# Nanobody swaps against a bacterial nucleotidyl transferase domain

The surface this nanobody covers combines an aromatic stretch of helix, a neighbouring strand and a rim of charged side chains. It belongs to a bacterial polymerase nucleotidyl transferase domain-containing protein. All structures and outcomes here are computed predictions, not measurements.

Target: MSAVPTLESEAIAKLCRAHGVSRLVIFGSAVRGDWDPATSDLDFLVEFHPSTPSLFGAYFNLKDGLEQLLGSPVDLVMARAMENPYFADSVAENSRVMYAA

Starting binder: EVQLVESGGGLVQPGGSLTLSCAASGFTFSSYVMAWYRQAPGKKRELVAGIFRFNYTDYMDSVKGRFTISRDNAKNSVYLQMNSLRAEDTAVYYCARENKYERGDDERYFSWGQGTLVTVSS

Modelled complex:
Amino acid sequence: MSAVPTLESEAIAKLCRAHGVSRLVIFGSAVRGDWDPATSDLDFLVEFHPSTPSLFGAYFNLKDGLEQLLGSPVDLVMARAMENPYFADSVAENSRVMYAA
Amino acid sequence: EVQLVESGGGLVQPGGSLTLSCAASGFTFSSYVMAWYRQAPGKKRELVAGIFRFNYTDYMDSVKGRFTISRDNAKNSVYLQMNSLRAEDTAVYYCARENKYERGDDERYFSWGQGTLVTVSS
């Protein structure tokens, strides 16, 4: 039985709209079903709209919002990270789109 | 133990250049977003530049085109190349690493170095 926090789609969509997110993908243990609330992060890939003026600000504001919403640590990764083949392989095993603009 | 040790600060004339370095230890360096912040006397600490995993970068507007953040994962180091320095760049510069959220936290915390002073003065 997964102990993953409820991933409320409307609350997540609201955060994404507020912070200029074009796409948010959950991956890793939360998708595999072996997520542990004591030790695991919730892992997300994010794309921001190209017009986002302060990506560092948007990144941390989104990350803070997700952590407060979900009550768990969030590992938020820019989608450009998929250009690294080792990281891309780890994501390809288990991922799910949570928001798309 | 997380340690961040800044170096490279000093006195420089307007228009000059400095390179700041931050040596990191005690954590898996390549997995963290790293940043440089600065704090002038009587002001709040402010973001200067951030570097994400896989070297995606962002800068505050006033330093774009003048400052370059970079990282070397093999040396566990982050750098700030500062060019075309101005008097308003005078501050203590801090290397920063984001901390993980803990359940029940209301605020995000950073781990900070001790800082290195940059003085831009004619």

Numbering is sequential along each chain and follows no antibody scheme. At the start, the binder's three CDR loops surround target F56, Y59 and F60. CDR2 also reaches target D75, M78 and R80, while CDR3 meets target D41, K63, D64 and E67.

Every swap is in the binder. Each mutant is built from, and compared with, the incumbent, meaning the best design so far.

## I51->M + E98->I

Q: I51 in CDR2 grazes target F56, while E98 in CDR3 lies against target F60 and forms a salt bridge with K63. How do methionine and isoleucine fare?

A: The mutant comes out far behind in the prediction, with no reliable placement on the target. Losing the charge pair may matter, but neither swap is isolated.

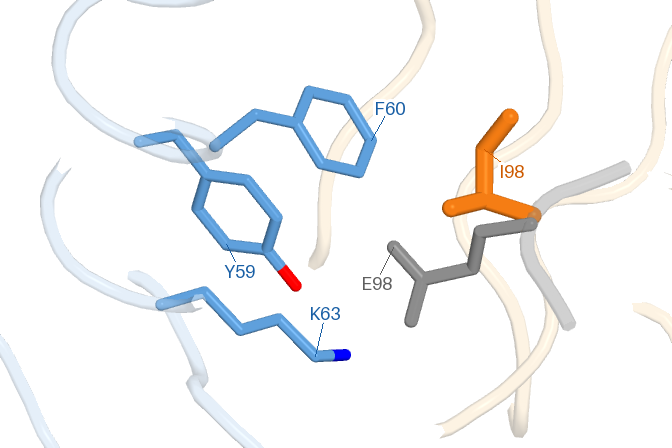
E98->I laid onto the earlier design's pose, with the old side chain gray, the new one orange and target Y59, F60 and K63 blue. Only one of the repeated predictions is pictured each time, with dashes for its possible hydrogen bonds; some don't hold up in repeat predictions, and the text doesn't count them.

## G50->N + Y101->N

Q: G50 in CDR2 brushes target F56, and Y101 in CDR3 rests on target E67, S72 and P73. What happens with asparagine at both?

A: Binding is predicted to weaken greatly, and the pose is uncertain. Crowding at position 50 or losing the ring at 101 could be responsible.

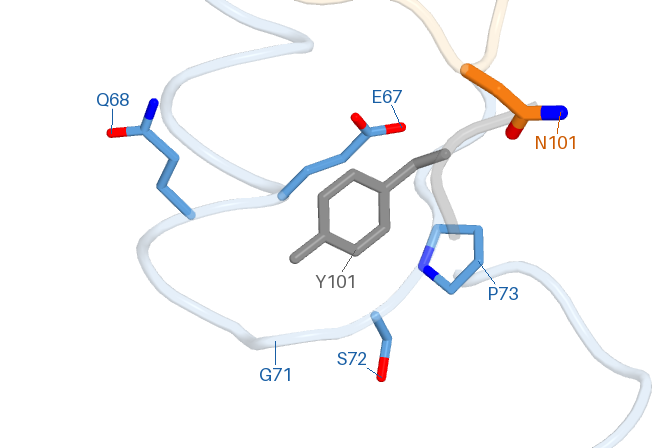
Y101->N beside target E67, S72 and P73.

## V33->Y

Q: V33 in CDR1 nestles among target F56, Y59 and F60. What does tyrosine do there?

A: It is expected to hurt, and no dependable pose emerges. The space among the target's rings is probably too small for another.

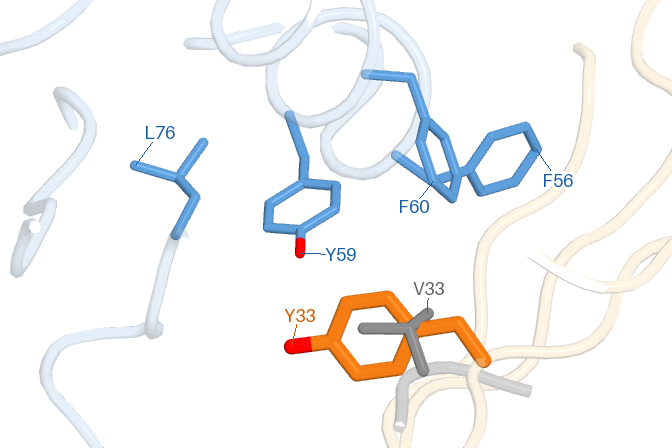
V33->Y with target F56, Y59, F60 and L76.

## D106->M + Y109->R

Q: Neither CDR3 residue touches the target consistently. How do methionine and arginine compare?

A: The mutant comes out ahead in the prediction and becomes the incumbent. Both new side chains meet target F60, and R109 forms a salt bridge with target D64. Elsewhere, binder F52 reaches target L55, while binder Y101 and the K100 backbone gain hydrogen bonds to target D41 and K63, respectively. Covering an aromatic ring while pairing with a nearby acid plausibly helps, though the credit cannot be divided.

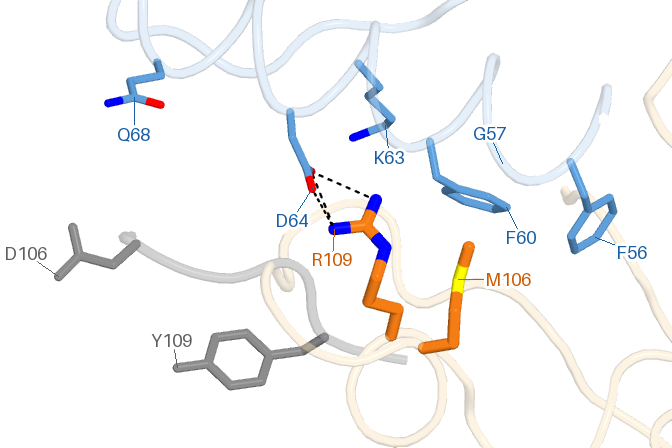
Y109->R + D106->M near target F60, K63 and D64.

## E98->D + R103->P

Q: In CDR3, E98 now leans on target F60, and R103 forms a salt bridge with target E67. What follows from a shorter acid and a proline?

A: The pair is predicted to weaken binding. D98 keeps the ring contact and pairs with target K63, while P103 touches target E67 without a bridge. Binder F52 loses target L55 and binder F110 loses target F56, suggesting a looser hydrophobic centre.

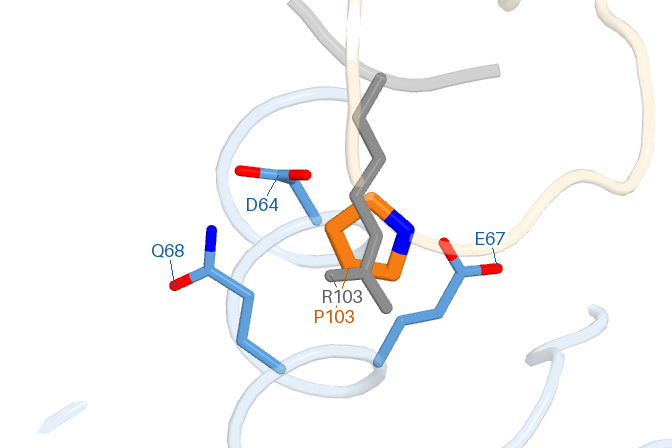
R103->P beside target D64, E67 and Q68.

## Y56->W + R103->T

Q: Y56 in CDR2 lies across target L55, M78 and R80, and binder R103 pairs with target E67. How do tryptophan and threonine perform?

A: They come out behind in the prediction. The larger ring finds no new partners, T103 only skims target E67, and binder F52 loses target L55. The extra bulk apparently offers nothing to offset these losses.

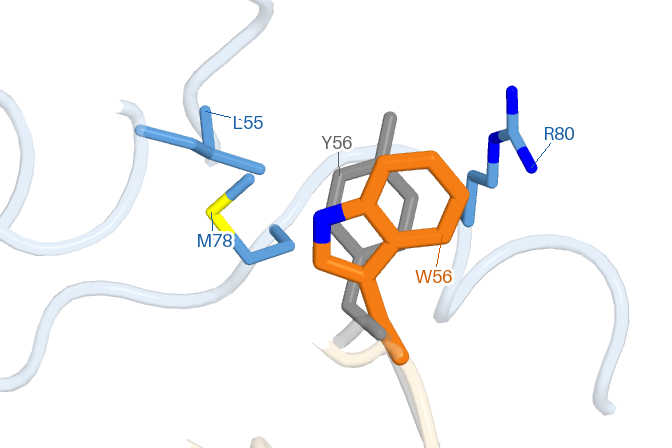
Y56->W with target L55, M78 and R80.

## E98->R

Q: E98 sits against target F60. What does reversing its charge do?

A: This is expected to hurt badly, leaving no trustworthy pose. A long, positive side chain may crowd the site or repel target K63.

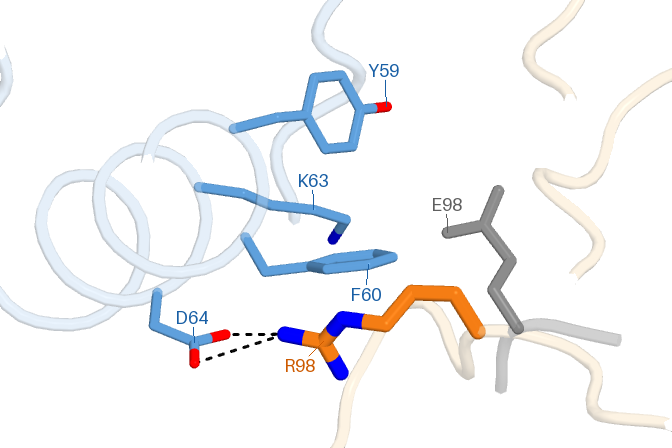
E98->R near target F60, K63 and D64.

## F52->I + F54->A

Q: In CDR2, F52 contacts target L55, F56, Y59 and M78, while F54 covers target V77, A81 and N84. What if both become aliphatic?

A: The prediction puts this mutant far behind and cannot place it confidently. Removing both rings probably leaves too little hydrophobic surface to seat the loop.

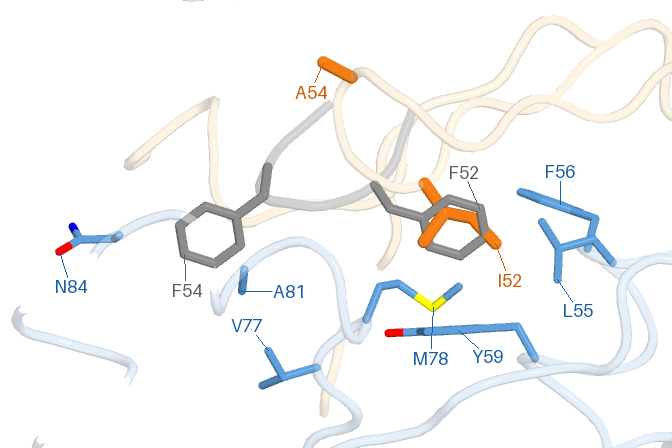
F52->I + F54->A with target F56, Y59, V77, M78 and A81.

## F54->R + Y101->W

Q: F54 covers target V77, A81 and N84. Binder Y101 touches target P73 and hydrogen-bonds to D41. Where do arginine and tryptophan leave the design?

A: Behind the incumbent in the prediction. W101 preserves the tyrosine's contacts, but R54 retains only target A81. Thinner packing at 54 is the likelier cause, although it is not isolated.

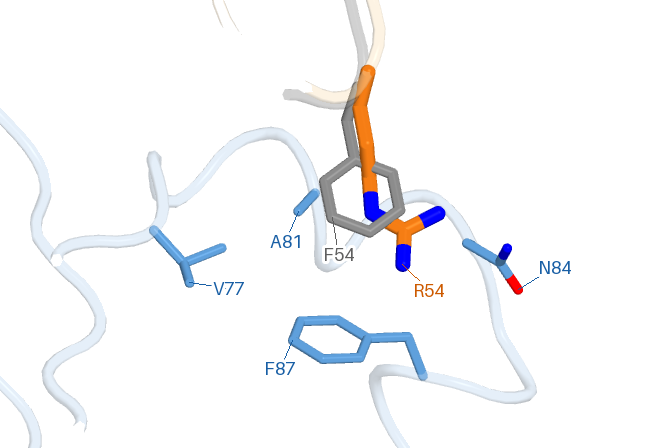
F54->R beside target V77, A81, N84 and F87.

## V33->I + N55->G

Q: V33 now touches target F56 and Y59, and the backbone of N55 in CDR2 hydrogen-bonds to target R80. What comes of isoleucine and glycine?

A: Binding is predicted to strengthen, and both swaps carry forward. I33 also reaches target F60, while G55 keeps the backbone bond. An extra carbon may fill space too tight for tyrosine, or glycine may relax the loop.

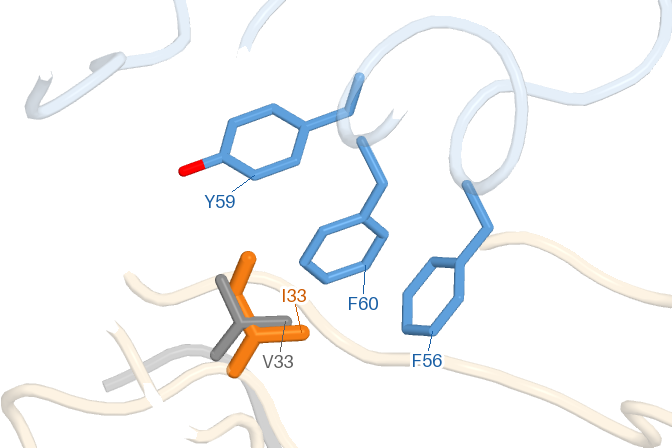
V33->I with target F56, Y59 and F60.

## Y56->D

Q: Y56 lies on target L55, M78 and R80 and hydrogen-bonds to the R80 backbone. How does aspartate compare?

A: It comes out far ahead in the prediction and joins the incumbent. D56 still touches target M78 and R80, but loses L55, and both it and binder G55 lack the earlier hydrogen bonds to R80. The backbone of binder G104 gains one to target D64. A compact acid may suit the positive arginine nearby, but no salt bridge appears, and the contacts do not explain so large a gain.

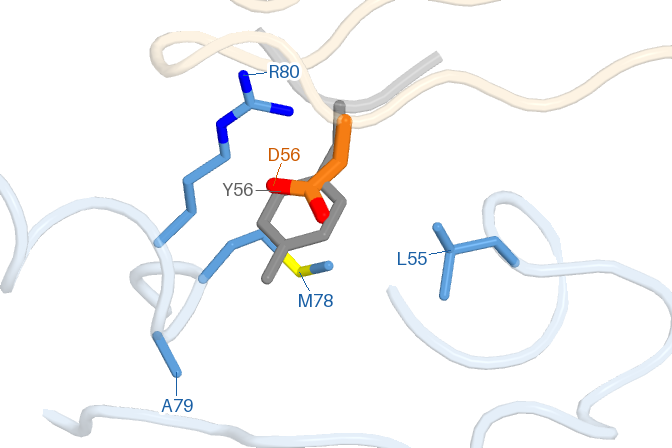
Y56->D beside target L55, M78 and R80.

## G55->Y + R103->N

Q: G55 now only grazes target R80, while binder R103 pairs with target E67. What do tyrosine and asparagine change?

A: The prediction is about level, so the incumbent stays. Both new residues merely brush the target, and binder F54 loses its backbone bond to target R80. The salt bridge from 103 seems dispensable here.

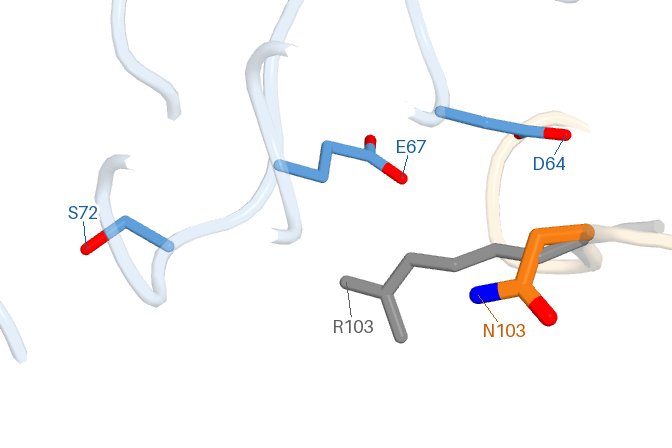
R103->N near target D64, E67 and S72.

## F54->Y

Q: F54 rests on target V77, R80 and A81, with a backbone hydrogen bond to R80. What does adding a hydroxyl do?

A: Predicted binding is essentially unchanged, and the swap is not kept. Y54 holds target R80 and A81 but gives up V77 and the hydrogen bond, while binder D58 loses target S54. Either ring appears adequate.

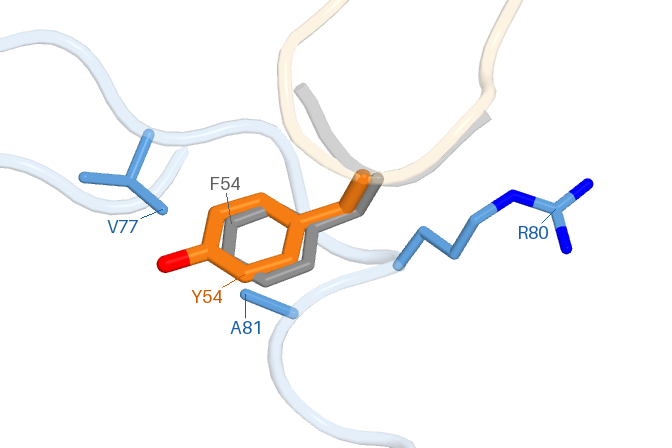
F54->Y with target V77, R80 and A81.

## I33->T + D56->G

Q: In the incumbent, I33 meets target F56 and Y59, and D56 meets target M78 and R80. How do threonine and glycine fare?

A: Together they are expected to hurt greatly. T33 keeps only target F56, and G56 hardly reaches target R80. Other contacts rearrange, with binder E98 gaining target Y59 and binder G104 losing its bond to target D64. Polarity among the rings, the missing acid, or both may be at fault.

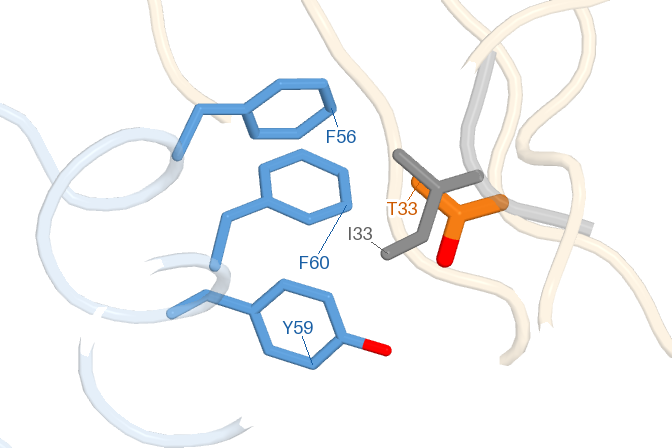
I33->T beside target F56, Y59 and F60.

## D58->I + R103->K

Q: D58 in CDR2 touches target S54 and hydrogen-bonds to the backbone of target L55 and F56. Binder R103 pairs with target E67. What happens with isoleucine and lysine?

A: Binding is predicted to weaken sharply. I58 still touches target L55 and F56 but cannot hydrogen-bond to them, while K103 bridges to target D64 and E67. Since lysine preserves the charge, the lost bonds at 58 are the likelier cause, though other contacts also shift.

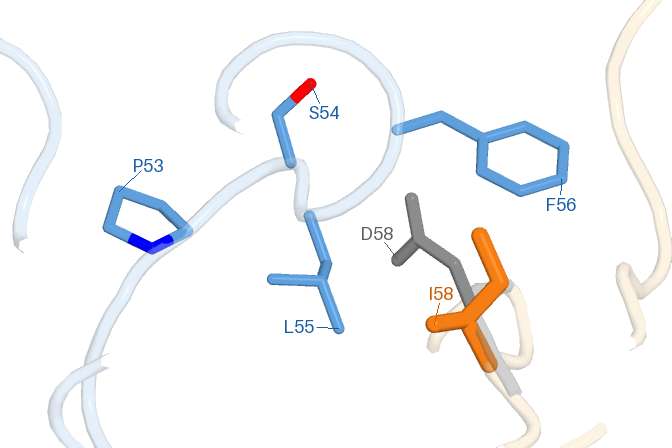
D58->I with target S54, L55 and F56.

## F52->L + Y101->F

Q: F52 sits among target L55, F56, Y59 and M78, and Y101 touches target P73 and hydrogen-bonds to D41. What do leucine and phenylalanine bring?

A: The mutant falls behind in the prediction. L52 misses target L55, F101 has no lasting contact, and binder A35 slips off target F56. Both the broad ring at 52 and the hydroxyl at 101 may contribute.

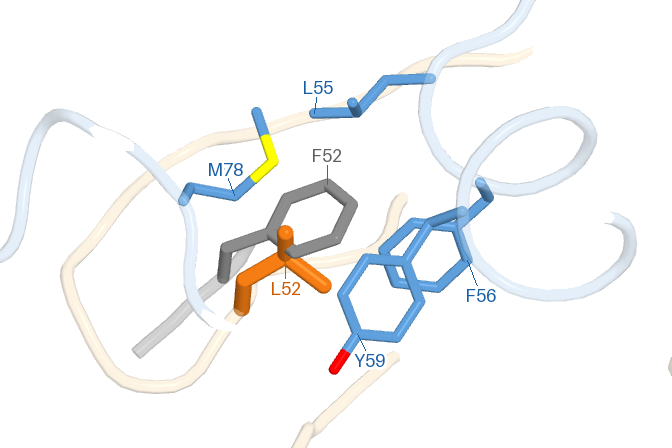
F52->L with target L55, F56, Y59 and M78.

## F54->G

Q: F54 covers target V77, R80 and A81. What is the effect of glycine?

A: The swap is expected to hurt. The backbone bond to target R80 survives but the packing disappears, suggesting that the ring itself is useful.

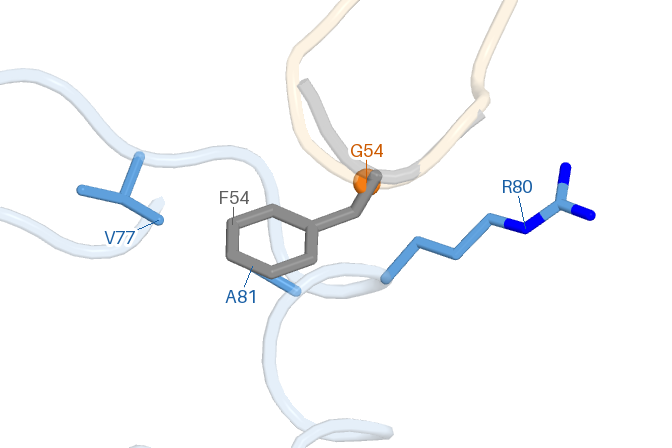
F54->G near target V77, R80 and A81.

## R53->M + Y101->R

Q: R53 in CDR2 forms a salt bridge with target D75 and hydrogen-bonds to the target L76 backbone. Binder Y101 engages target D41 and P73. How do methionine and arginine compare?

A: They are predicted to weaken binding. Neither holds a steady contact, and methionine's inability to replace the polar links to the strand is a plausible reason.

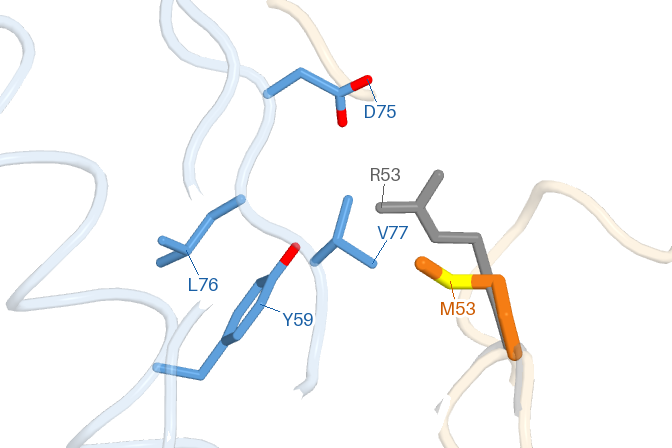
R53->M beside target D75, L76 and V77.

## Y101->R + R103->P

Q: Y101 engages target D41 and P73, and R103 pairs with target E67. What results from arginine and proline?

A: The prediction is roughly a tie, and the incumbent remains. R101 forms a salt bridge with target D41, while P103 only skims target D64 and E67. This hints that R53->M and E98->D were the costly partners in the earlier pairs, although the contexts differ.

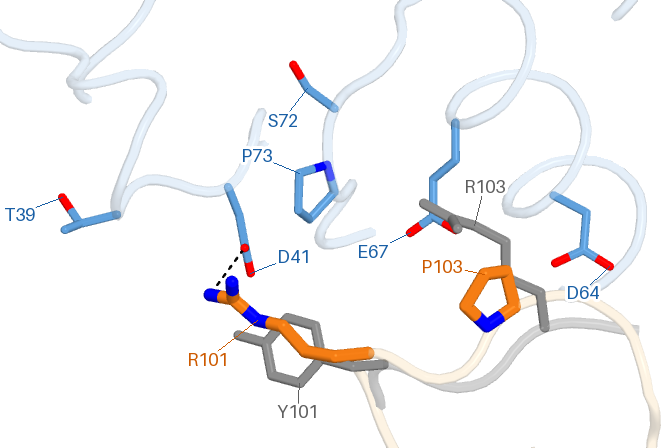
R103->P + Y101->R with target D41, D64, E67 and P73.

## The overall best design

The best design carries V33->I + N55->G + Y56->D + D106->M + Y109->R. It comes out far ahead of the start in the prediction, with a confidently modelled interface.

Final binder: EVQLVESGGGLVQPGGSLTLSCAASGFTFSSYIMAWYRQAPGKKRELVAGIFRFGDTDYMDSVKGRFTISRDNAKNSVYLQMNSLRAEDTAVYYCARENKYERGDMERRFSWGQGTLVTVSS

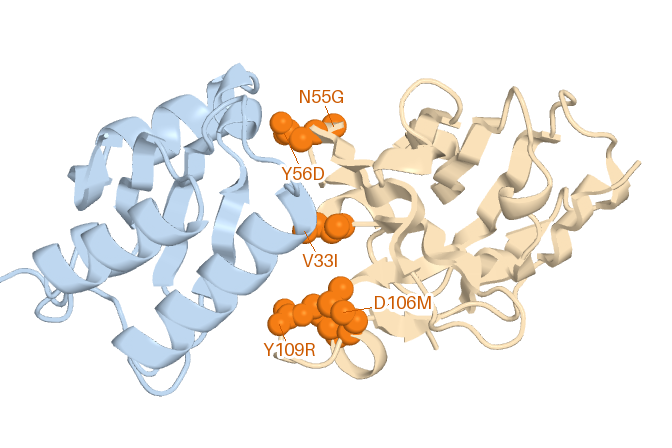
The whole final complex, with the target pale blue, the binder pale orange and side chains that differ from the start as orange spheres.

## What this target wants

The predictions favor close hydrophobic cover for target F56, Y59 and F60. That means a branched aliphatic residue at binder position 33 and phenylalanine at 52, supported by binder A35, L47 and F110. Position 54 prefers phenylalanine or tyrosine against target R80 and A81.

Around that centre, they favor matched polar groups: aspartate at 58 for the backbone of target L55 and F56, arginine at 53 for target D75, and aspartate at 56 beside target R80, the clearest single-swap gain. In CDR3, methionine at 106 and arginine at 109 are favored as a pair, with the arginine spanning target F60 and D64. Position 101 appears to want a side chain that can bond to target D41, while 55 and 103 seem more tolerant.

The single swaps to avoid are tyrosine at 33, arginine at 98 and glycine at 54. With less certainty, the paired swaps argue against a polar residue at 33, tryptophan or glycine at 56, other replacements for glutamate at 98, and removing the ring at 52 or the charged groups at 53 and 58.